Student: Which surface of the target, an enoyl-CoA hydratase from leotiomyceta, does this minibinder cover?

The target is MARSSFTTAPPEVRYVLLTFPAPHVLLVTINLAKQMNSLPVAACWEMDRVWKWFDAEDELRVGIVTGAGNKAFSAGMDLKEHQAPNSTNSSPDLTHYPPTGFAGLTRRVGKKPIIAAVNGHAHGGGFEIALNSDIVLASRNATFRLPDVMRGTAALEGAFPRICRTFGLQRAMLLALTAYTLGAVEAKEWGLVAQVVGEEDVVREAVKMANLMAGFSPDSLIVSRAGVRQAWETASVDQSTSIISEKYAKALMSGENALEGMKAFKEKRAPKWTGSKL

The starting binder is MKVKIKAQKIKQHGLIVVQMNIDIDGKEVPATLTQDKKGKLFFNIFGKKKRDKKTEKILDKLADKHAEEIVKKVKENSKDNEPYEFEIEVKE

The predicted pose of the binder on its target:
Amino acid sequence: MARSSFTTAPPEVRYVLLTFPAPHVLLVTINLAKQMNSLPVAACWEMDRVWKWFDAEDELRVGIVTGAGNKAFSAGMDLKEHQAPNSTNSSPDLTHYPPTGFAGLTRRVGKKPIIAAVNGHAHGGGFEIALNSDIVLASRNATFRLPDVMRGTAALEGAFPRICRTFGLQRAMLLALTAYTLGAVEAKEWGLVAQVVGEEDVVREAVKMANLMAGFSPDSLIVSRAGVRQAWETASVDQSTSIISEKYAKALMSGENALEGMKAFKEKRAPKWTGSKL
Amino acid sequence: MKVKIKAQKIKQHGLIVVQMNIDIDGKEVPATLTQDKKGKLFFNIFGKKKRDKKTEKILDKLADKHAEEIVKKVKENSKDNEPYEFEIEVKE
């Protein structure tokens, strides 16, 4: 029997389920399967609070996002809410997404890594979640689509720069302008999806990967993730490298976990990591 | 002492998840208890920052000695996603 004692409590949730399938791992399940896991604005703010808690809680190292049921990861924006904006809320802030975007994810930089376990259709905002996730695993029945042009809207939570950078201009135009449905196998071929797995296995495989990652230094995960992500924001490889080194090198290499990693290696034992102070 | 537990069982992704509020002398402690497909248990207790030593000792005993009893009671006496309340006797 394994046990963890968390410093803080998770925020209260209504639209998602929070589960802890392995030590140091948070699994967030979008729990609106009856509406294809489409998210109202309130759910995006709820998830923003969850991801902020996730980044702040020392016992957590790796996050996973998935959808409930077997049909959809997320169909994106709640269309009924969009058709009647502000009908349930007079406050302008509740009709807008958090600064971290749809699901608190599509514009999130954050600290800790997040795996998208794409269990089904990832459309509109759902596709945008996957595009900004650190690692994407997909079930064989998963699809990725920007249906926005069919509805007179546009995918404004980060899709356009990400599909272009991930897939190249012509594939990005196909997705953006035709609502092309990208299947899981093709998404792996195009470079979005790290692994395609059986329909009932995608969360299990995400948990296995998260558990592997959680066995590494939390500091090293945070810095390595930040380093890779800096290349999205900075065209120059050398400048990107310098930015990350200037920000993290001293704190990382003089920190408790770097010292523990070197000591454990010398002593031929498993390292005992502490929560990141980065 | 008798520890009151308000629980809700959820089956998710091949896991049995018991979401709980554990009441120890009027102080509520949020926790989860997860059982994987192989029957292995993971007990998570939240909000350590504000707990006193007596509460911590009872929680340690509950997790170490009673996790299987909790799962068994919840499995036998509740439906998925429905609240279920029960007591566990924890030796002080």

Tutor: It covers the target's N-terminal stretch and a neighboring sheet. The binder's fourth strand pairs with target residues A2 to F6, and its helix lies beside target R3. All structures and outcomes here are predictions from modeled complexes, not measurements. Each trial mutates the template, the best binder so far.

Student: What happens with L to F at position 41 and F to Q at position 43?

Tutor: The pair scores below the template. Both lie on the fourth strand. Binder F41 still touches target M1 but loses the backbone hydrogen bond to A2, while binder Q43 keeps its strand pairing and adds contact with target R3. Either mutation could be responsible.

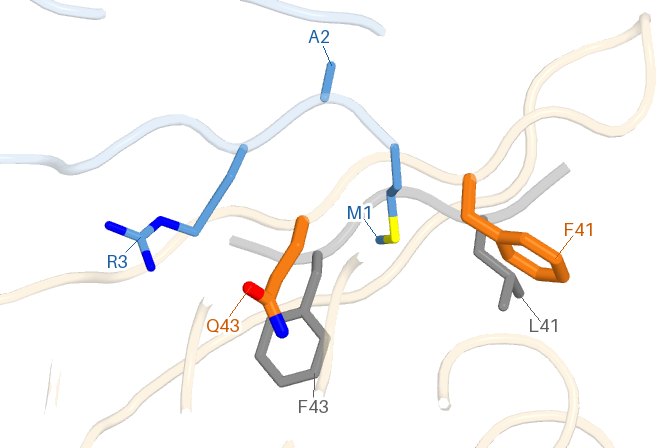
L to F at position 41 and F to Q at position 43 appear near target M1, A2 and R3, with old side chains gray, new ones orange and target residues blue. Throughout, dashed lines are the polar contacts of just the one model drawn; only those that persist from model to model count as bonds in the text.

Student: And F to I at position 46, with A to D at position 63?

Tutor: That design is far inferior by the score. Binder F46, on the fourth strand, nestles against target F6, A9, P10 and F20, whereas isoleucine reaches only F6 and P10. Binder position 63, in the helix, only grazes the target either way. I suspect the lost ring, though the two mutations are not separated.

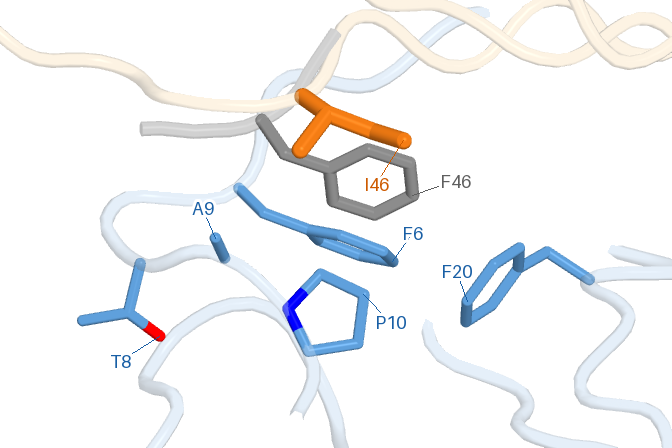
F to I at position 46 is shown with target F6, A9, P10 and F20.

Student: How about T to I at position 34 and K to S at position 48?

Tutor: Together they score far below the template, and no reliable bound arrangement emerges. Binder T34, on the third strand, only brushes target F20, while the backbone of binder loop residue K48 bonds to target F6 and T7. Which mutation does the damage is unclear.

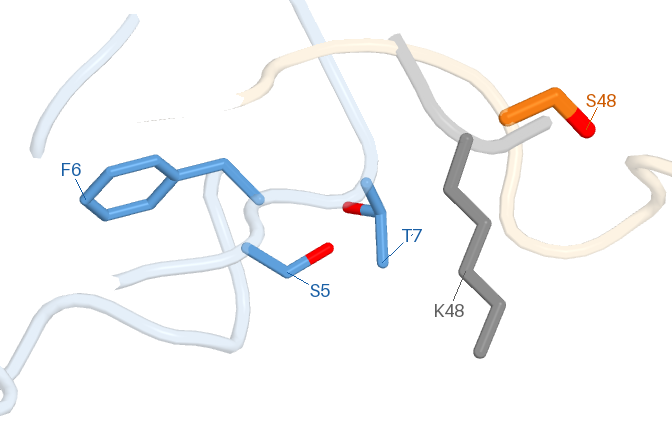
K to S at position 48 is shown beside target S5, F6 and T7.

Student: What about P to R at position 30 and F to Y at position 42?

Tutor: This pair scores above the template and replaces it. On the binder's third strand, proline hardly reaches target A9. Arginine lies against target P10, hydrogen-bonds to its backbone and forms a salt bridge with E12. Binder Y42 keeps contact with target A2 but loses P23. The arginine's long, positive side chain is a plausible explanation, but the credit belongs to the pair.

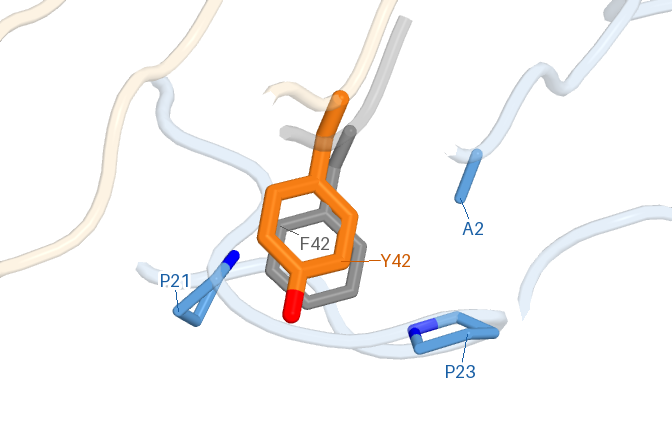
F to Y at position 42 is shown near target A2, P21 and P23.

Student: What does K to L at position 48 do?

Tutor: It is inferior by the score. The binder's loop loses its backbone bonds from positions 48 and 49 to target F6 and T7, and leucine merely skims F6. Lysine may help by favoring a loop shape that allows those bonds.

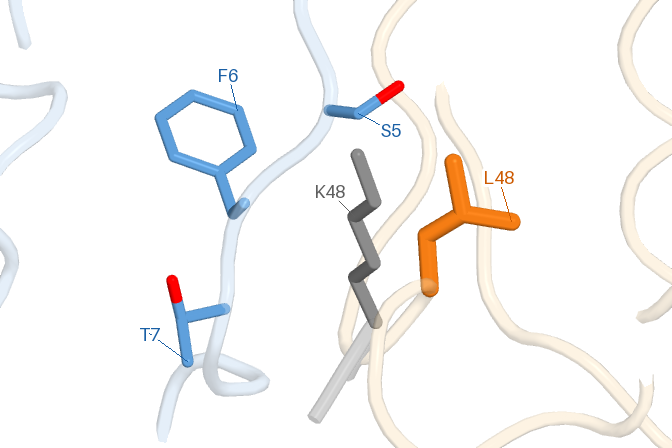
K to L at position 48 is shown with target S5, F6 and T7.

Student: And L to F at position 41 alone?

Tutor: The mutant scores below the template. Like leucine, phenylalanine touches target M1 and makes a backbone bond to A2, so the contacts do not explain the drop.

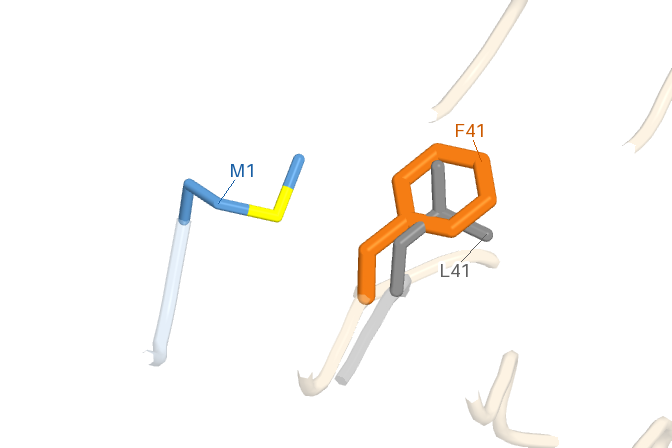
L to F at position 41 is shown next to target M1.

Student: How does F to A at position 46 fare?

Tutor: It scores far below the template, with no dependable placement on the target. A methyl group presumably cannot fill the nonpolar patch that the ring occupies among target F6, A9, P10 and F20.

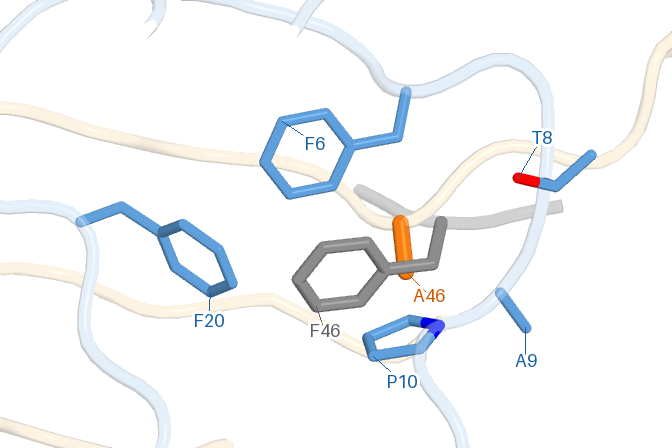
F to A at position 46 is shown among target F6, A9, P10 and F20.

Student: And F to L at position 46?

Tutor: Leucine is also far inferior by the score, and the modeled complex is again uncertain. Hydrophobicity alone seems insufficient. The patch between target F6 and F20 probably suits a broad, flat ring.

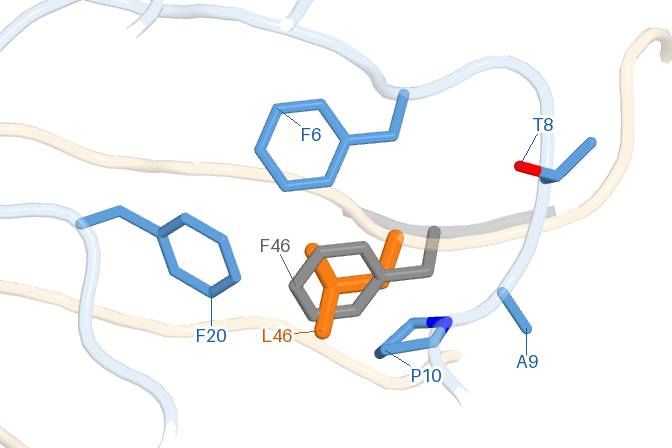
F to L at position 46 is shown with target F6, A9, P10 and F20.

Student: What comes of F to Y at position 43?

Tutor: By the score, it is inferior. Tyrosine preserves the backbone bonds to target A2 and S4 and adds contact with R3, so no lost contact accounts for the result. As in the earlier design with glutamine here, touching target R3 brings no overall gain.

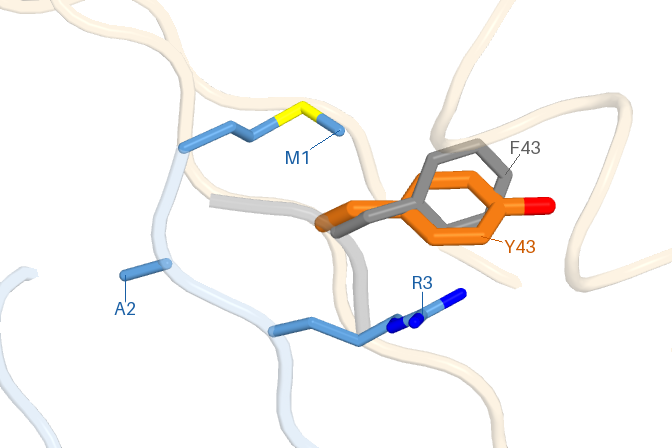
F to Y at position 43 is shown near target M1, A2 and R3.

Student: What about I to K at position 45?

Tutor: That scores below the template. The fourth strand stays paired with target S4 and F6, and lysine adds contact with S5. It also places a positive charge close to target R3, so repulsion is a likely cost.

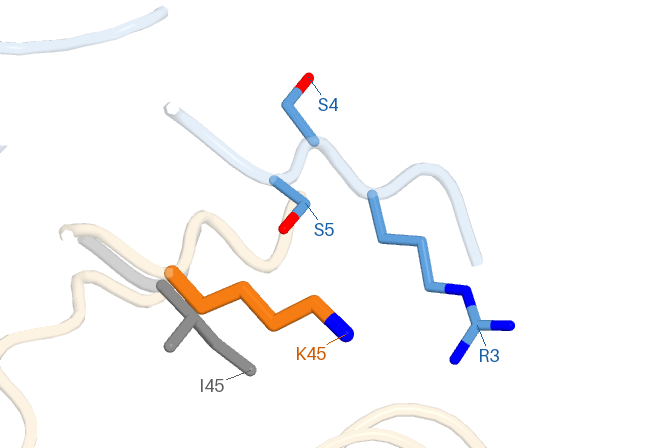
I to K at position 45 is shown beside target R3, S4 and S5.

Student: Suppose we take R to E at position 30 and Y to F at position 42?

Tutor: The combination is inferior by the score. Binder F42 touches target A22 and P23 as well as A2, but glutamate gives up arginine's contacts with target P10 and E12. Losing that salt bridge may outweigh the added packing, although neither mutation is isolated.

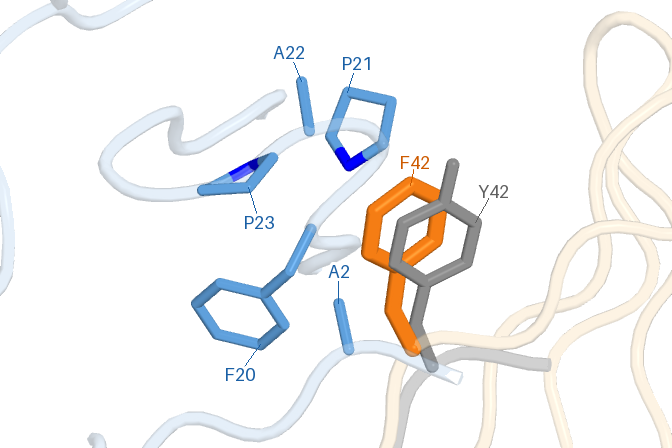
Y to F at position 42 is shown with target A2, A22 and P23.

Student: And T to Q at position 32?

Tutor: Glutamine is superior by the score and joins the template. Threonine, on the binder's third strand, scarcely meets target F20. The longer glutamine rests against that ring and hydrogen-bonds to the backbone of target L18, so reach and a polar tip probably both help.

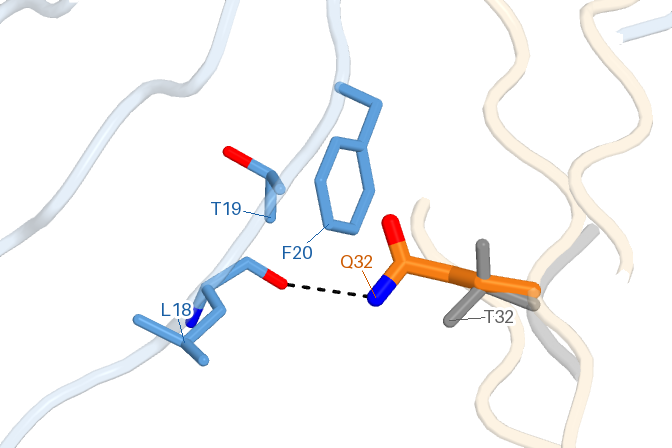
T to Q at position 32 is shown near target L18, T19 and F20.

Student: What does D to E at position 60 give?

Tutor: It scores above the template and is carried forward. This binder helix residue keeps its salt bridge and packing with target R3 but loses a hydrogen bond to its backbone. Binder I45 now touches target R3, binder D64 touches target M1, and binder E56 replaces R51 in bonding to target S5. The extra methylene may let the helix sit more comfortably.

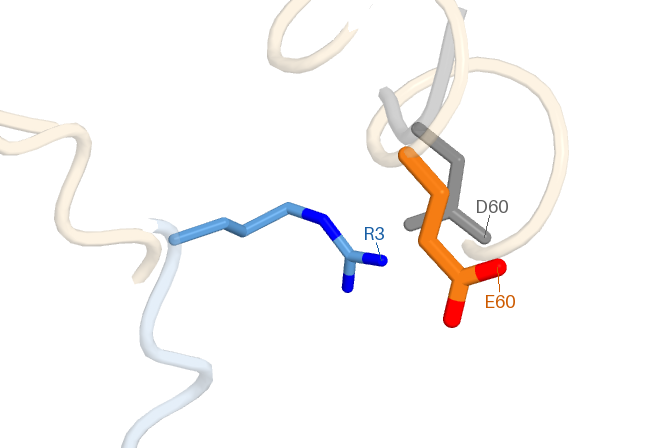
D to E at position 60 is shown with target R3.

Student: How about F to D at position 46?

Tutor: The design scores far below the template. Aspartate retains contact with target P10 but loses F6, A9 and F20. A short, charged side chain seems poorly matched to this nonpolar patch.

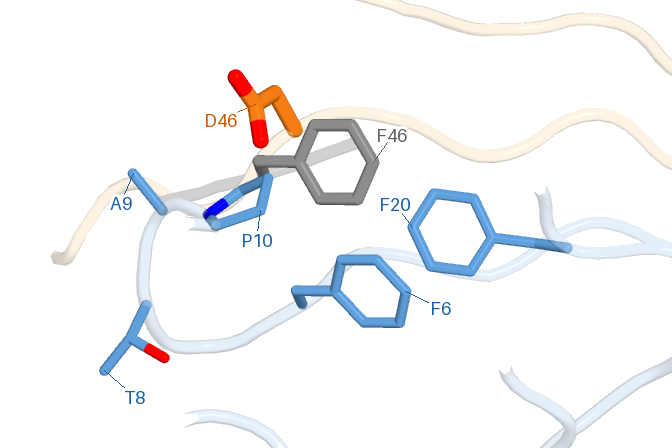
F to D at position 46 is shown among target F6, A9, P10 and F20.

Student: And E to D at position 68?

Tutor: The two designs score about level, so the template stays. Neither acid makes lasting contact with the target from this helix position, which fits the lack of change.

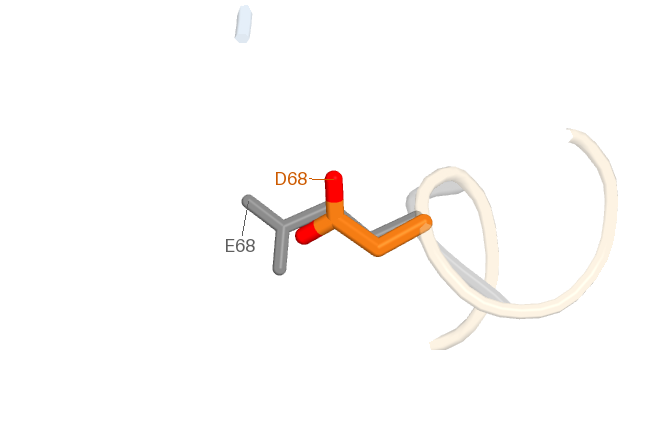
E to D at position 68 is shown, with no target residue near enough to draw.

Student: What happens with Q to I at position 12?

Tutor: The mutant is superior by the score and becomes the template. On the binder's first strand, glutamine touches target L17 and T29 and hydrogen-bonds to T19 and T29. Isoleucine keeps only the L17 contact, so the contacts alone do not explain the gain. Perhaps a branched, nonpolar residue better suits both the strand and that leucine.

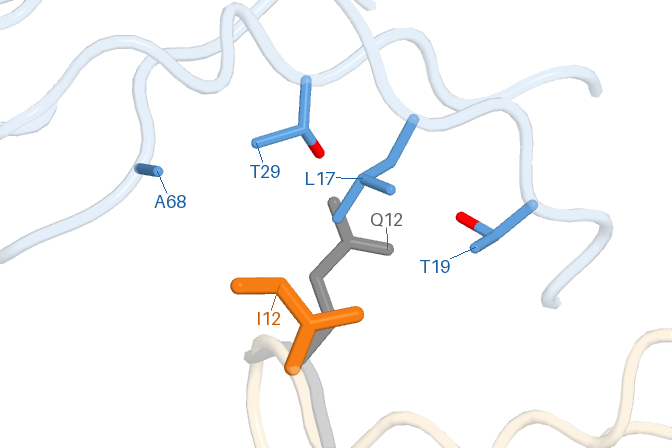
Q to I at position 12 is shown near target L17, T19 and T29.

Student: And R to I at position 30 with D to L at position 64?

Tutor: They score below the template. Isoleucine loses the contacts with target P10 and E12, while leucine, in the binder's helix, loses the salt bridge to target R3 and only grazes M1. Each removes a charge pair, so either or both may be costly.

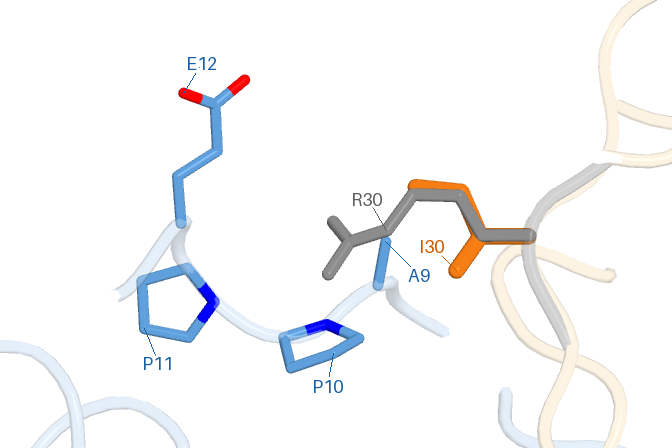
R to I at position 30 is shown beside target A9, P10 and E12.

Student: Which design is best overall?

Tutor: The one carrying I12, R30, Q32, Y42 and E60. It scores far above the start, and its interface is predicted with confidence.

Its sequence is MKVKIKAQKIKIHGLIVVQMNIDIDGKEVRAQLTQDKKGKLYFNIFGKKKRDKKTEKILEKLADKHAEEIVKKVKENSKDNEPYEFEIEVKE

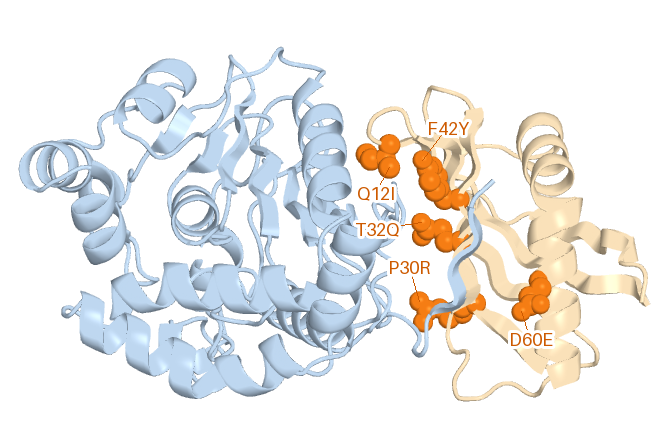
The whole final complex shows the target in pale blue, the binder in pale orange and the mutated side chains as orange spheres.

Student: So what does this target want from a binder?

Tutor: The predictions favor a strand and loop, binder positions 41 to 49, that pair with the backbone of the target's N-terminal stretch. The clearest side-chain preference is binder F46 against target F6, A9, P10 and F20. Binder L41, F43, I45 and K48 also outscore the alternatives tried.

Around that core, they favor glutamine at binder position 32 for target L18 and F20, isoleucine at 12 for target L17, and glutamate at 60 for target R3. Binder R30 facing target E12, its companion Y42, and binder D64 facing target R3 are supported only by paired mutations.

They disfavor replacing the ring at binder position 46 with an aliphatic or acidic side chain, putting a positive charge at 45 near target R3, and disturbing the loop at 48.